# Mutating a nanobody against a Microvirga DUF1311 domain-containing protein

Target sequence: MRYLPLAILVIIAASSTARAEDFCEGTTQYDMNMCAGREFEKTDKAMNERYAKLMKRLDPEDQVKLRQAQKAWVSYRQKMCEFEASGLGTVRSTIFAGCLTFITEGRIKYLEGHLNCEEGDLSCKGRSSDQN

Starting nanobody: QVQLVESGGGLVQAGGSLRLSCAASGSISGIYMIGWYRQAPGKQRELVAVIMSKGPRYYADSVEGRSTISSDNAKNTVYLQLSSLKPEDTAVYYCNALAFKFSPGVTMVMYWGQGTQVTVSS

In silico complex, binder last:
């Protein structure tokens, strides 16, 4: 392969990138599953970023509590979406990934609620020392 | 609360074409996919085509190459173009919207239209 031009290696990399983007424009069950899975991966990453940011703002006791709650919630997410997608035929795997994305978006909103504390909200846990 | 209104069914000669429409209204922000199903007399309801909010489409083998699903987001309407119609395509065609709703966690909800009859004569 090294006796081939480096352009072949670039073409291979570009082909892999183009293939990944093509899933969300595709027309197969595989394309649906891959597109839905990629959207979940993006959403899951976004949630974990908010979780990490909130954890940095919490005292140690609350860190333990949130860590335990988050672990339980991840297990709940998996089991709930298994139940919601059960009994479905051709589109089950796609719907499962869509379910994971949807419930994870809700978790993001929950975590953001503690990161973006309203003035006077004593229930908000993630108030920065620089916020009032 | 999603409402689906189907149109475009009717009687057509074999080899002909029809365009079915599904207009969605109400609380449509949670719609994840819209699909077309059909049910012929004495048969089970079967998936025909699906379009997802993120763009992918799927076609059942029985209509692959003879159908196109598309959307007009400005009108909240999904279309199913059927061509090269065969008598075995005769069925009631149903629009379906699949949505996720918050309900301490997640609830999957399916909404169905009233159905539109497609009859293909030989």

The site is mostly helical. The binder's CDR2 meets the target between Cys24 and Glu39, while CDR1 and CDR3 cover a hydrophobic patch around target Ile95, Gly98 and Phe102. Numbering runs sequentially along each chain, without an antibody scheme.

All structures and binding effects here are computed, not measured. Each mutant is built on and compared with the baseline, the best design so far.

## Gly55Phe

This mutant has phenylalanine in place of Gly55, which only brushes target Cys24. Predicted recognition about equals the baseline's, so glycine stays.

The ring rests against target Cys35 and Glu39, while binder Lys54 loses its contact with Glu39, possibly an even trade.

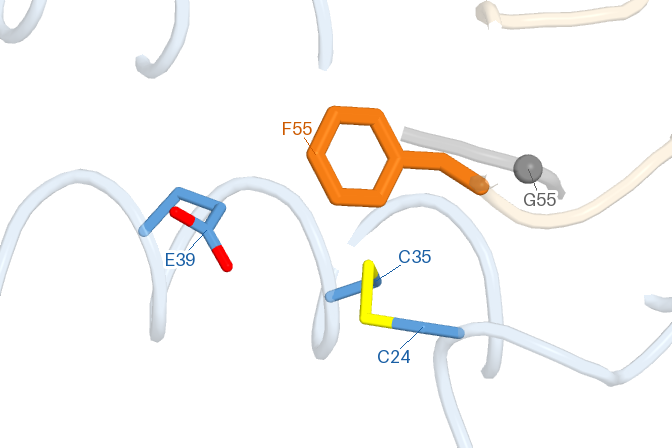
Phenylalanine (orange) in place of Gly55 (gray), with target Cys24, Cys35 and Glu39 (blue). Dashes in these pictures mark polar contacts in a single prediction; a bond that most other predictions lack is treated as absent in the text.

## Tyr32Phe, Arg57Thr and Leu98Ile

Phenylalanine goes in place of Tyr32, threonine in place of Arg57 and isoleucine in place of Leu98. The originals contact target Gly98, Gly26 and Ile95, respectively. Predicted binding improves, making this the baseline.

Those contacts persist, Phe32 adds target Thr94, and binder Met33 and Val50 gain packing. A closer hydrophobic fit may help, though no single mutation can be credited.

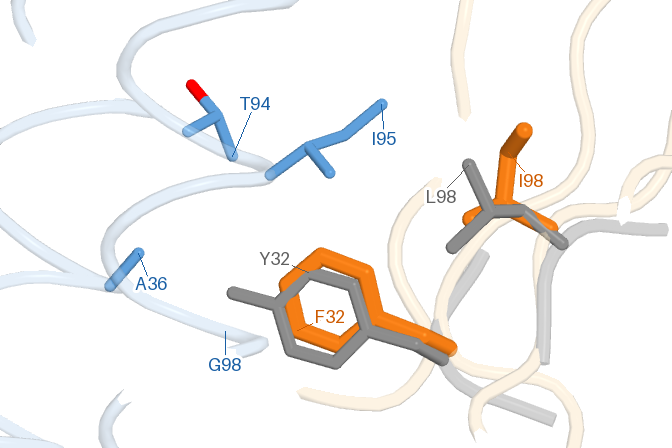
Tyr32Phe and Leu98Ile, with target Thr94, Ile95 and Gly98.

## Thr57Asp, Tyr58Val and Phe100Trp

Here we have aspartate in place of Thr57, valine in place of Tyr58 and tryptophan in place of Phe100. Thr57 hydrogen-bonds to target Gly26, Tyr58 touches target Thr28, Gln29, Met32 and Thr90, and Phe100 covers the hydrophobic patch. The computed verdict is inconsequential, and the baseline stands.

Trp100 covers the same patch. The Gly26 bond and Thr90 contact disappear, perhaps offset by new interactions, including a salt bridge from binder Lys54 to target Glu105.

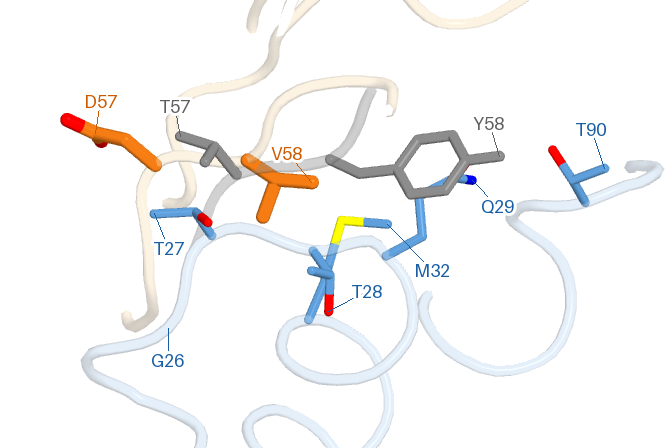
Tyr58Val and Thr57Asp, with target Gly26, Gln29, Met32 and Thr90.

## Ala99Lys

Binder Ala99, in CDR3, has no lasting target contact. Once lysine is in its place, expected affinity is higher, and the mutation is kept.

Lys99 makes no stable contact either. Binder Phe32 gains target Ile95, but the contacts offer no direct explanation.

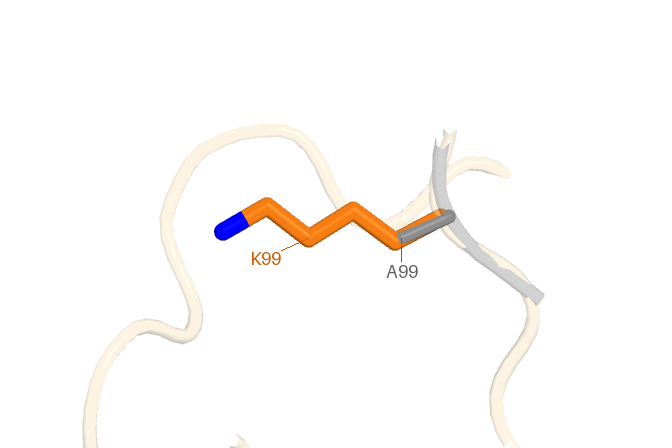
Ala99Lys, with no target residue near enough to draw.

## Met33Leu, Pro56Ala and Phe102His

This mutant puts leucine in place of Met33, alanine in place of Pro56 and histidine in place of binder Phe102. Met33 touches target Val91, Thr94 and Ile95; Pro56 touches target Cys24, Met32 and Cys35; and Phe102 meets the target's own Phe102. Predicted affinity increases, and all three join the baseline.

Leu33 retains only Ile95, and His102 keeps its partner. Ala56 preserves the packing and adds a backbone hydrogen bond with target Cys24. Alanine has the backbone NH that proline lacks, a plausible contribution that is not tested alone.

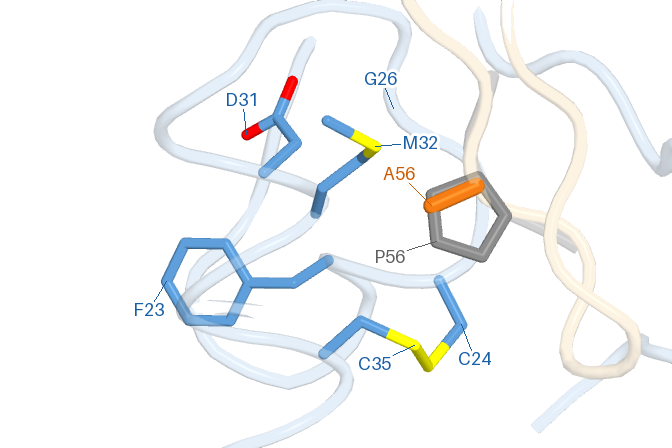
Pro56Ala, with the old binder overlaid on the new pose, near target Cys24, Met32 and Cys35.

## Ser53Gly, Lys54Tyr and Tyr58Asn

CDR2 receives glycine in place of Ser53, tyrosine in place of Lys54 and asparagine in place of Tyr58. Ser53 grazes target Leu4 and Val10, Lys54 lies on target Cys24 and Cys35 and salt-bridges Glu39, and Tyr58 touches target Gln29, Met32 and Thr90. Against the baseline, the prediction is far worse, so none is kept.

Asn58 hydrogen-bonds to Gln29 but loses Thr90, Tyr54 loses Cys35 and the salt bridge, and Gly53 has no steady partner. Reduced packing or a floppier loop could be responsible.

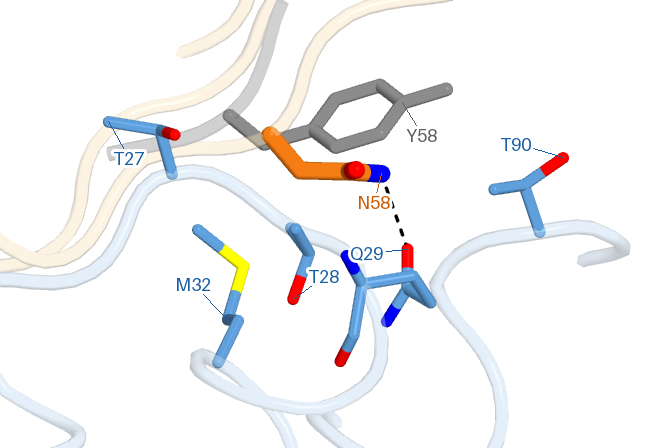
Tyr58Asn, with target Thr28, Gln29, Met32 and Thr90.

## Tyr58His

Now histidine alone goes in place of Tyr58, which sits against target Gln29, Met32 and Thr90. Modelled recognition is poorer, so tyrosine stays.

His58 keeps those neighbors and adds a hydrogen bond to the Gln29 backbone. The contacts leave the loss unexplained, although burying a polar imidazole may be costly.

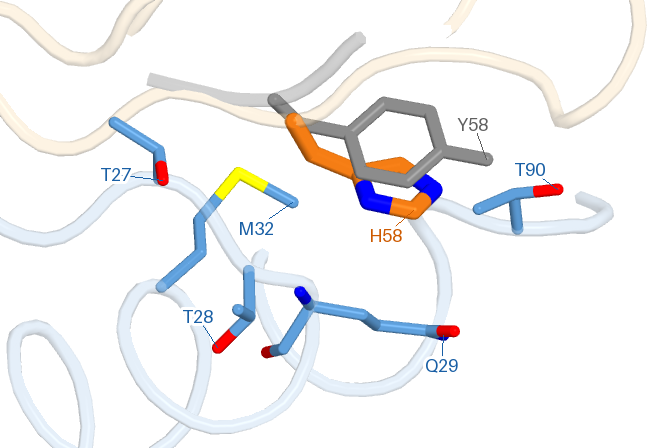
Tyr58His, with target Gln29, Met32 and Thr90.

## Ile28Ser, Gly55Ala and Met110His

Serine goes in place of Ile28, alanine in place of Gly55 and histidine in place of Met110. The originals only skim the target: Ile28 at Ile8, Gly55 at Ile12 and Cys24, and Met110 at Leu88. Predicted binding deteriorates sharply, and the mutant is dropped.

The replacements make little contact, and binder Thr57 loses its backbone bond with target Thr28. Alanine may distort CDR2, but its effect is not isolated.

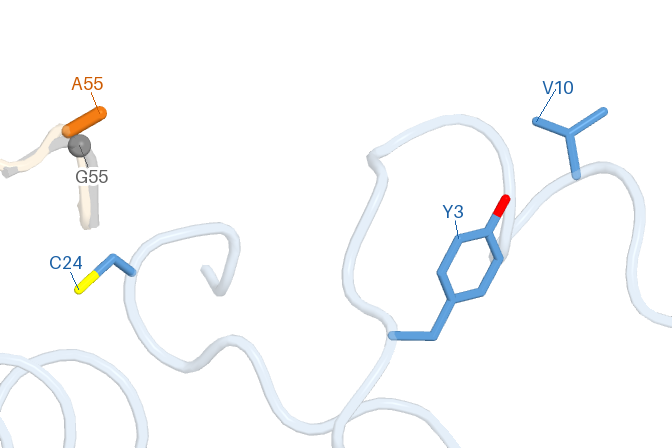
Gly55Ala, with target Tyr3, Val10 and Cys24.

## Gly55Phe on the current baseline

Phenylalanine again goes in place of Gly55, which now brushes target Ile12 and Cys24. The computed verdict is strongly detrimental, so glycine remains.

This time the ring merely grazes Cys24, and binder Lys54 loses its packing on target Cys24, Cys35 and Glu39. The loop, now carrying Ala56 and Thr57, apparently no longer accommodates a mutation it once tolerated.

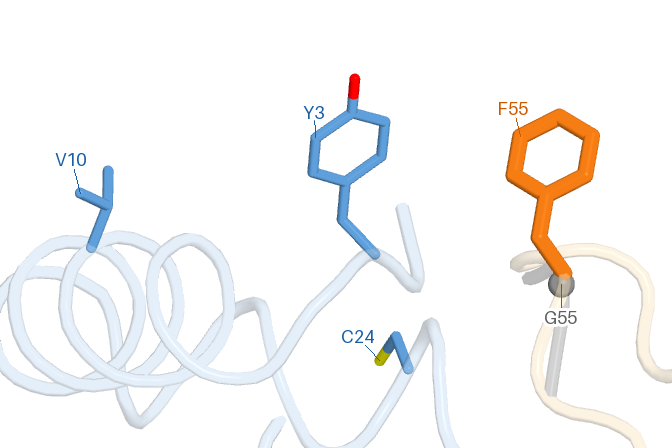
Gly55Phe, with target Tyr3, Val10 and Cys24.

## Val106His

Binder Val106, in CDR3, rests on target Cys99, Phe102 and Ile103. With histidine in its place, expected affinity is about unchanged, and the baseline holds.

His106 leaves that patch and lightly touches target Glu84. Binder Thr107 may compensate by packing against target Glu84 and Phe102 and bonding to Glu84 through its backbone.

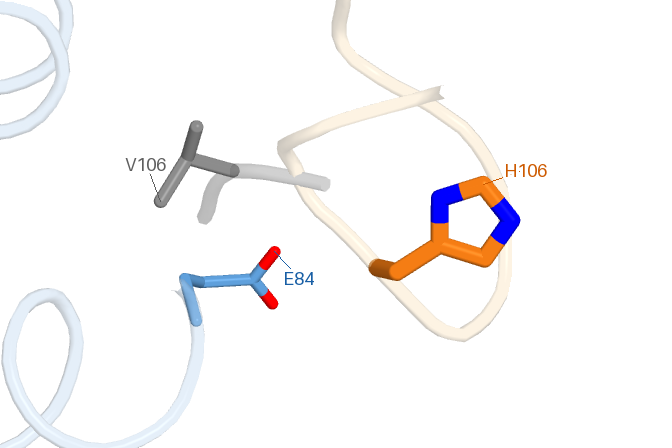
Val106His, with the old binder overlaid on the new pose, near target Glu84.

## Ser29Lys, Ile31Tyr and Val106Leu

This mutant has lysine in place of Ser29, tyrosine in place of Ile31 and leucine in place of Val106. In CDR1, Ser29 grazes target Ala7 and Ile31 has no steady partner; Val106 sits on the hydrophobic patch. Predicted affinity decreases, so the set is discarded.

Neither CDR1 replacement engages the target. Leu106 trades target Ile103 for Met80 and Glu84, and binder Thr57 loses its bond with target Thr28. The cause remains unclear.

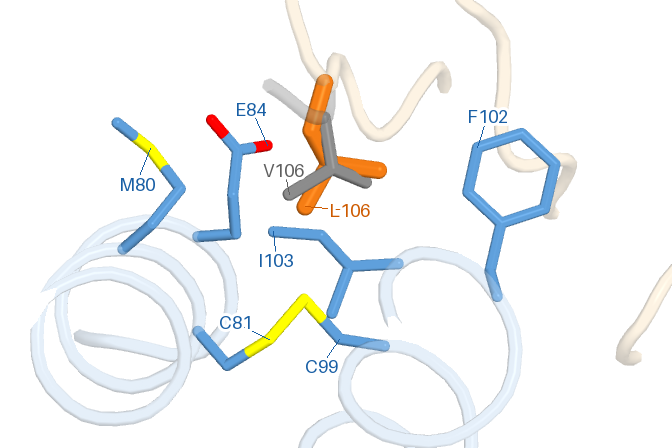
Val106Leu, with target Met80, Glu84, Phe102 and Ile103.

## Val50Lys, Ser53Ile and Val106Leu

Lysine in place of Val50 and isoleucine in place of Ser53 accompany leucine in place of Val106. Val50 touches target Met32, Ser53 skims target Leu4 and Val10, and Val106 meets the patch. Relative to the baseline, modelled binding is much worse, and nothing carries forward.

The pose shifts. Lys50 hydrogen-bonds to target Gln29 and Leu106 broadens its packing, but binder Leu33 and Leu47 lose target Ile95 and Thr90, respectively. A long, charged side chain beside Met32 may be the disturbance.

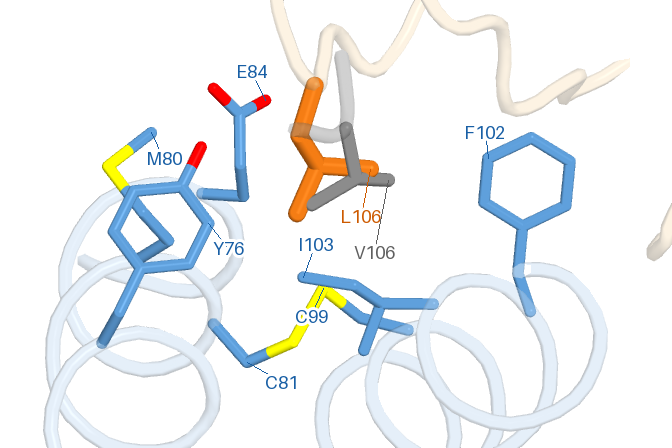
Val106Leu, with target Tyr76, Met80, Glu84 and Phe102.

## Ser53His

Histidine goes in place of Ser53, at the edge of target Leu4 and Val10. Predicted recognition roughly equals the baseline's, so serine stays.

His53 hydrogen-bonds to target Glu39, while binder Lys54 loses its salt bridge there and binder Thr57 its bond with target Thr28. The new bond may offset these losses.

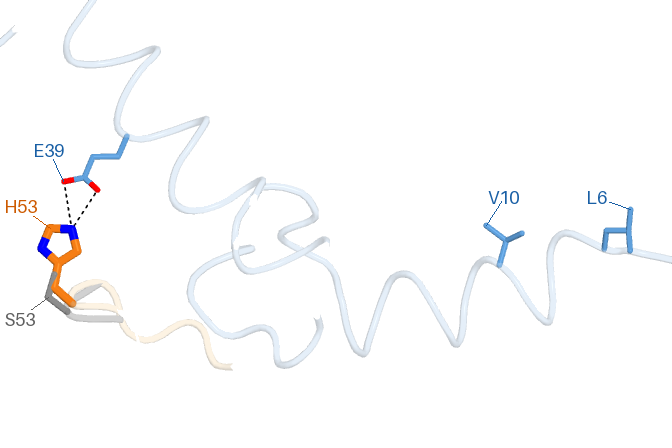
Ser53His, with target Leu6, Val10 and Glu39.

## Ser53Phe, Lys54Leu and Thr57Gly

Phenylalanine goes in place of Ser53, leucine in place of Lys54 and glycine in place of Thr57. Ser53 makes only glancing contact, Lys54 meets target Cys24, Cys35 and Glu39, and Thr57 touches target Ile12 and bonds with Gly26 and Thr28. Binding is predicted to deteriorate greatly, and the baseline stands.

Phe53 finds no steady partner, Leu54 loses Cys24 and the salt bridge, and Gly57 keeps only the Gly26 bond. Together these losses probably loosen CDR2.

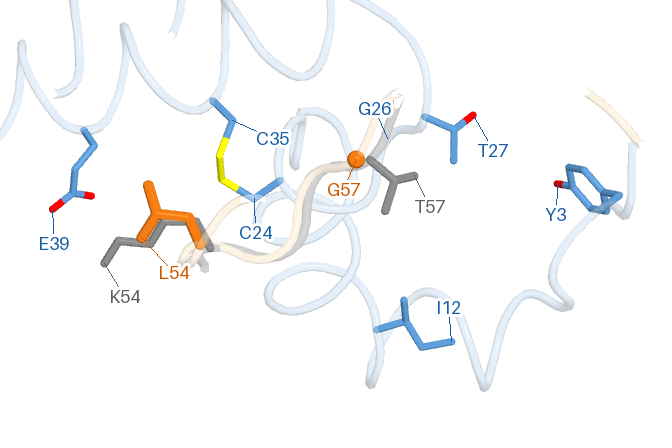
Lys54Leu and Thr57Gly, with target Ile12, Cys24, Gly26 and Glu39.

## Ile51Leu, Thr57Arg and Tyr58Thr

Here leucine goes in place of Ile51, arginine in place of Thr57 and threonine in place of Tyr58. Ile51 touches target Val10 and Ile12, Thr57 bonds with target Gly26 and Thr28, and Tyr58 meets target Gln29, Met32 and Thr90. The computed verdict is neutral, leaving the baseline in place.

Arg57 keeps the backbone pairing, and it and Thr58 add bonds to the target backbone at Glu25 and Gln29. These may balance the packing lost on Val10, Ile12 and Thr90.

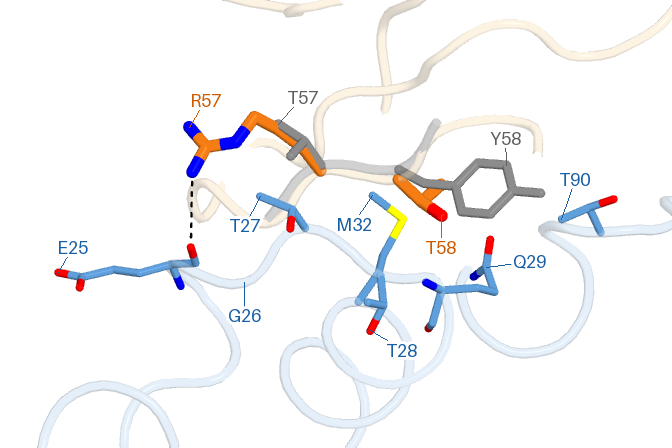
Thr57Arg and Tyr58Thr, with target Glu25, Gly26, Thr28 and Gln29.

## The resulting design and what the target wants

The best design overall: QVQLVESGGGLVQAGGSLRLSCAASGSISGIFLIGWYRQAPGKQRELVAVIMSKGATYYADSVEGRSTISSDNAKNTVYLQLSSLKPEDTAVYYCNAIKFKHSPGVTMVMYWGQGTQVTVSS

It carries Phe32, Leu33, Ala56, Thr57, Ile98, Lys99 and His102. Its predicted binding is far better than the starting nanobody's, with moderate confidence in the modelled interface.

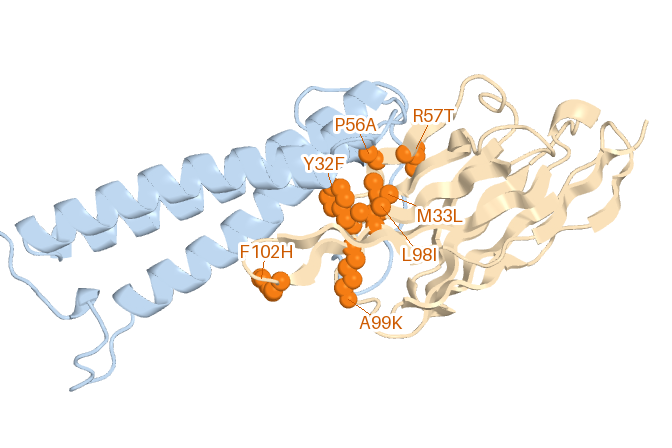
The final complex, with the target pale blue, the binder pale orange and the mutated side chains as orange spheres.

The predictions favor hydrophobic side chains at binder positions 32, 33, 98 and 100 over the target's Ile95 helix, with binder Val50 and Met52 against target Met32. Lysine is preferred to alanine at binder position 99, for unclear reasons.

In CDR2, they favor a compact Gly55 and Ala56, with backbone bonds from positions 56 and 57 to target Cys24, Gly26 and Thr28. Lys54 looks worth keeping, although it is only replaced alongside other mutations and its salt bridge can be traded away. Tyrosine outperforms histidine at position 58, while valine and threonine are tolerated in combinations.

The predictions argue against bulk at position 55 in this loop and, less certainly, against lysine at 50 or leucine at 106. An added hydrogen bond does not by itself mean better predicted binding.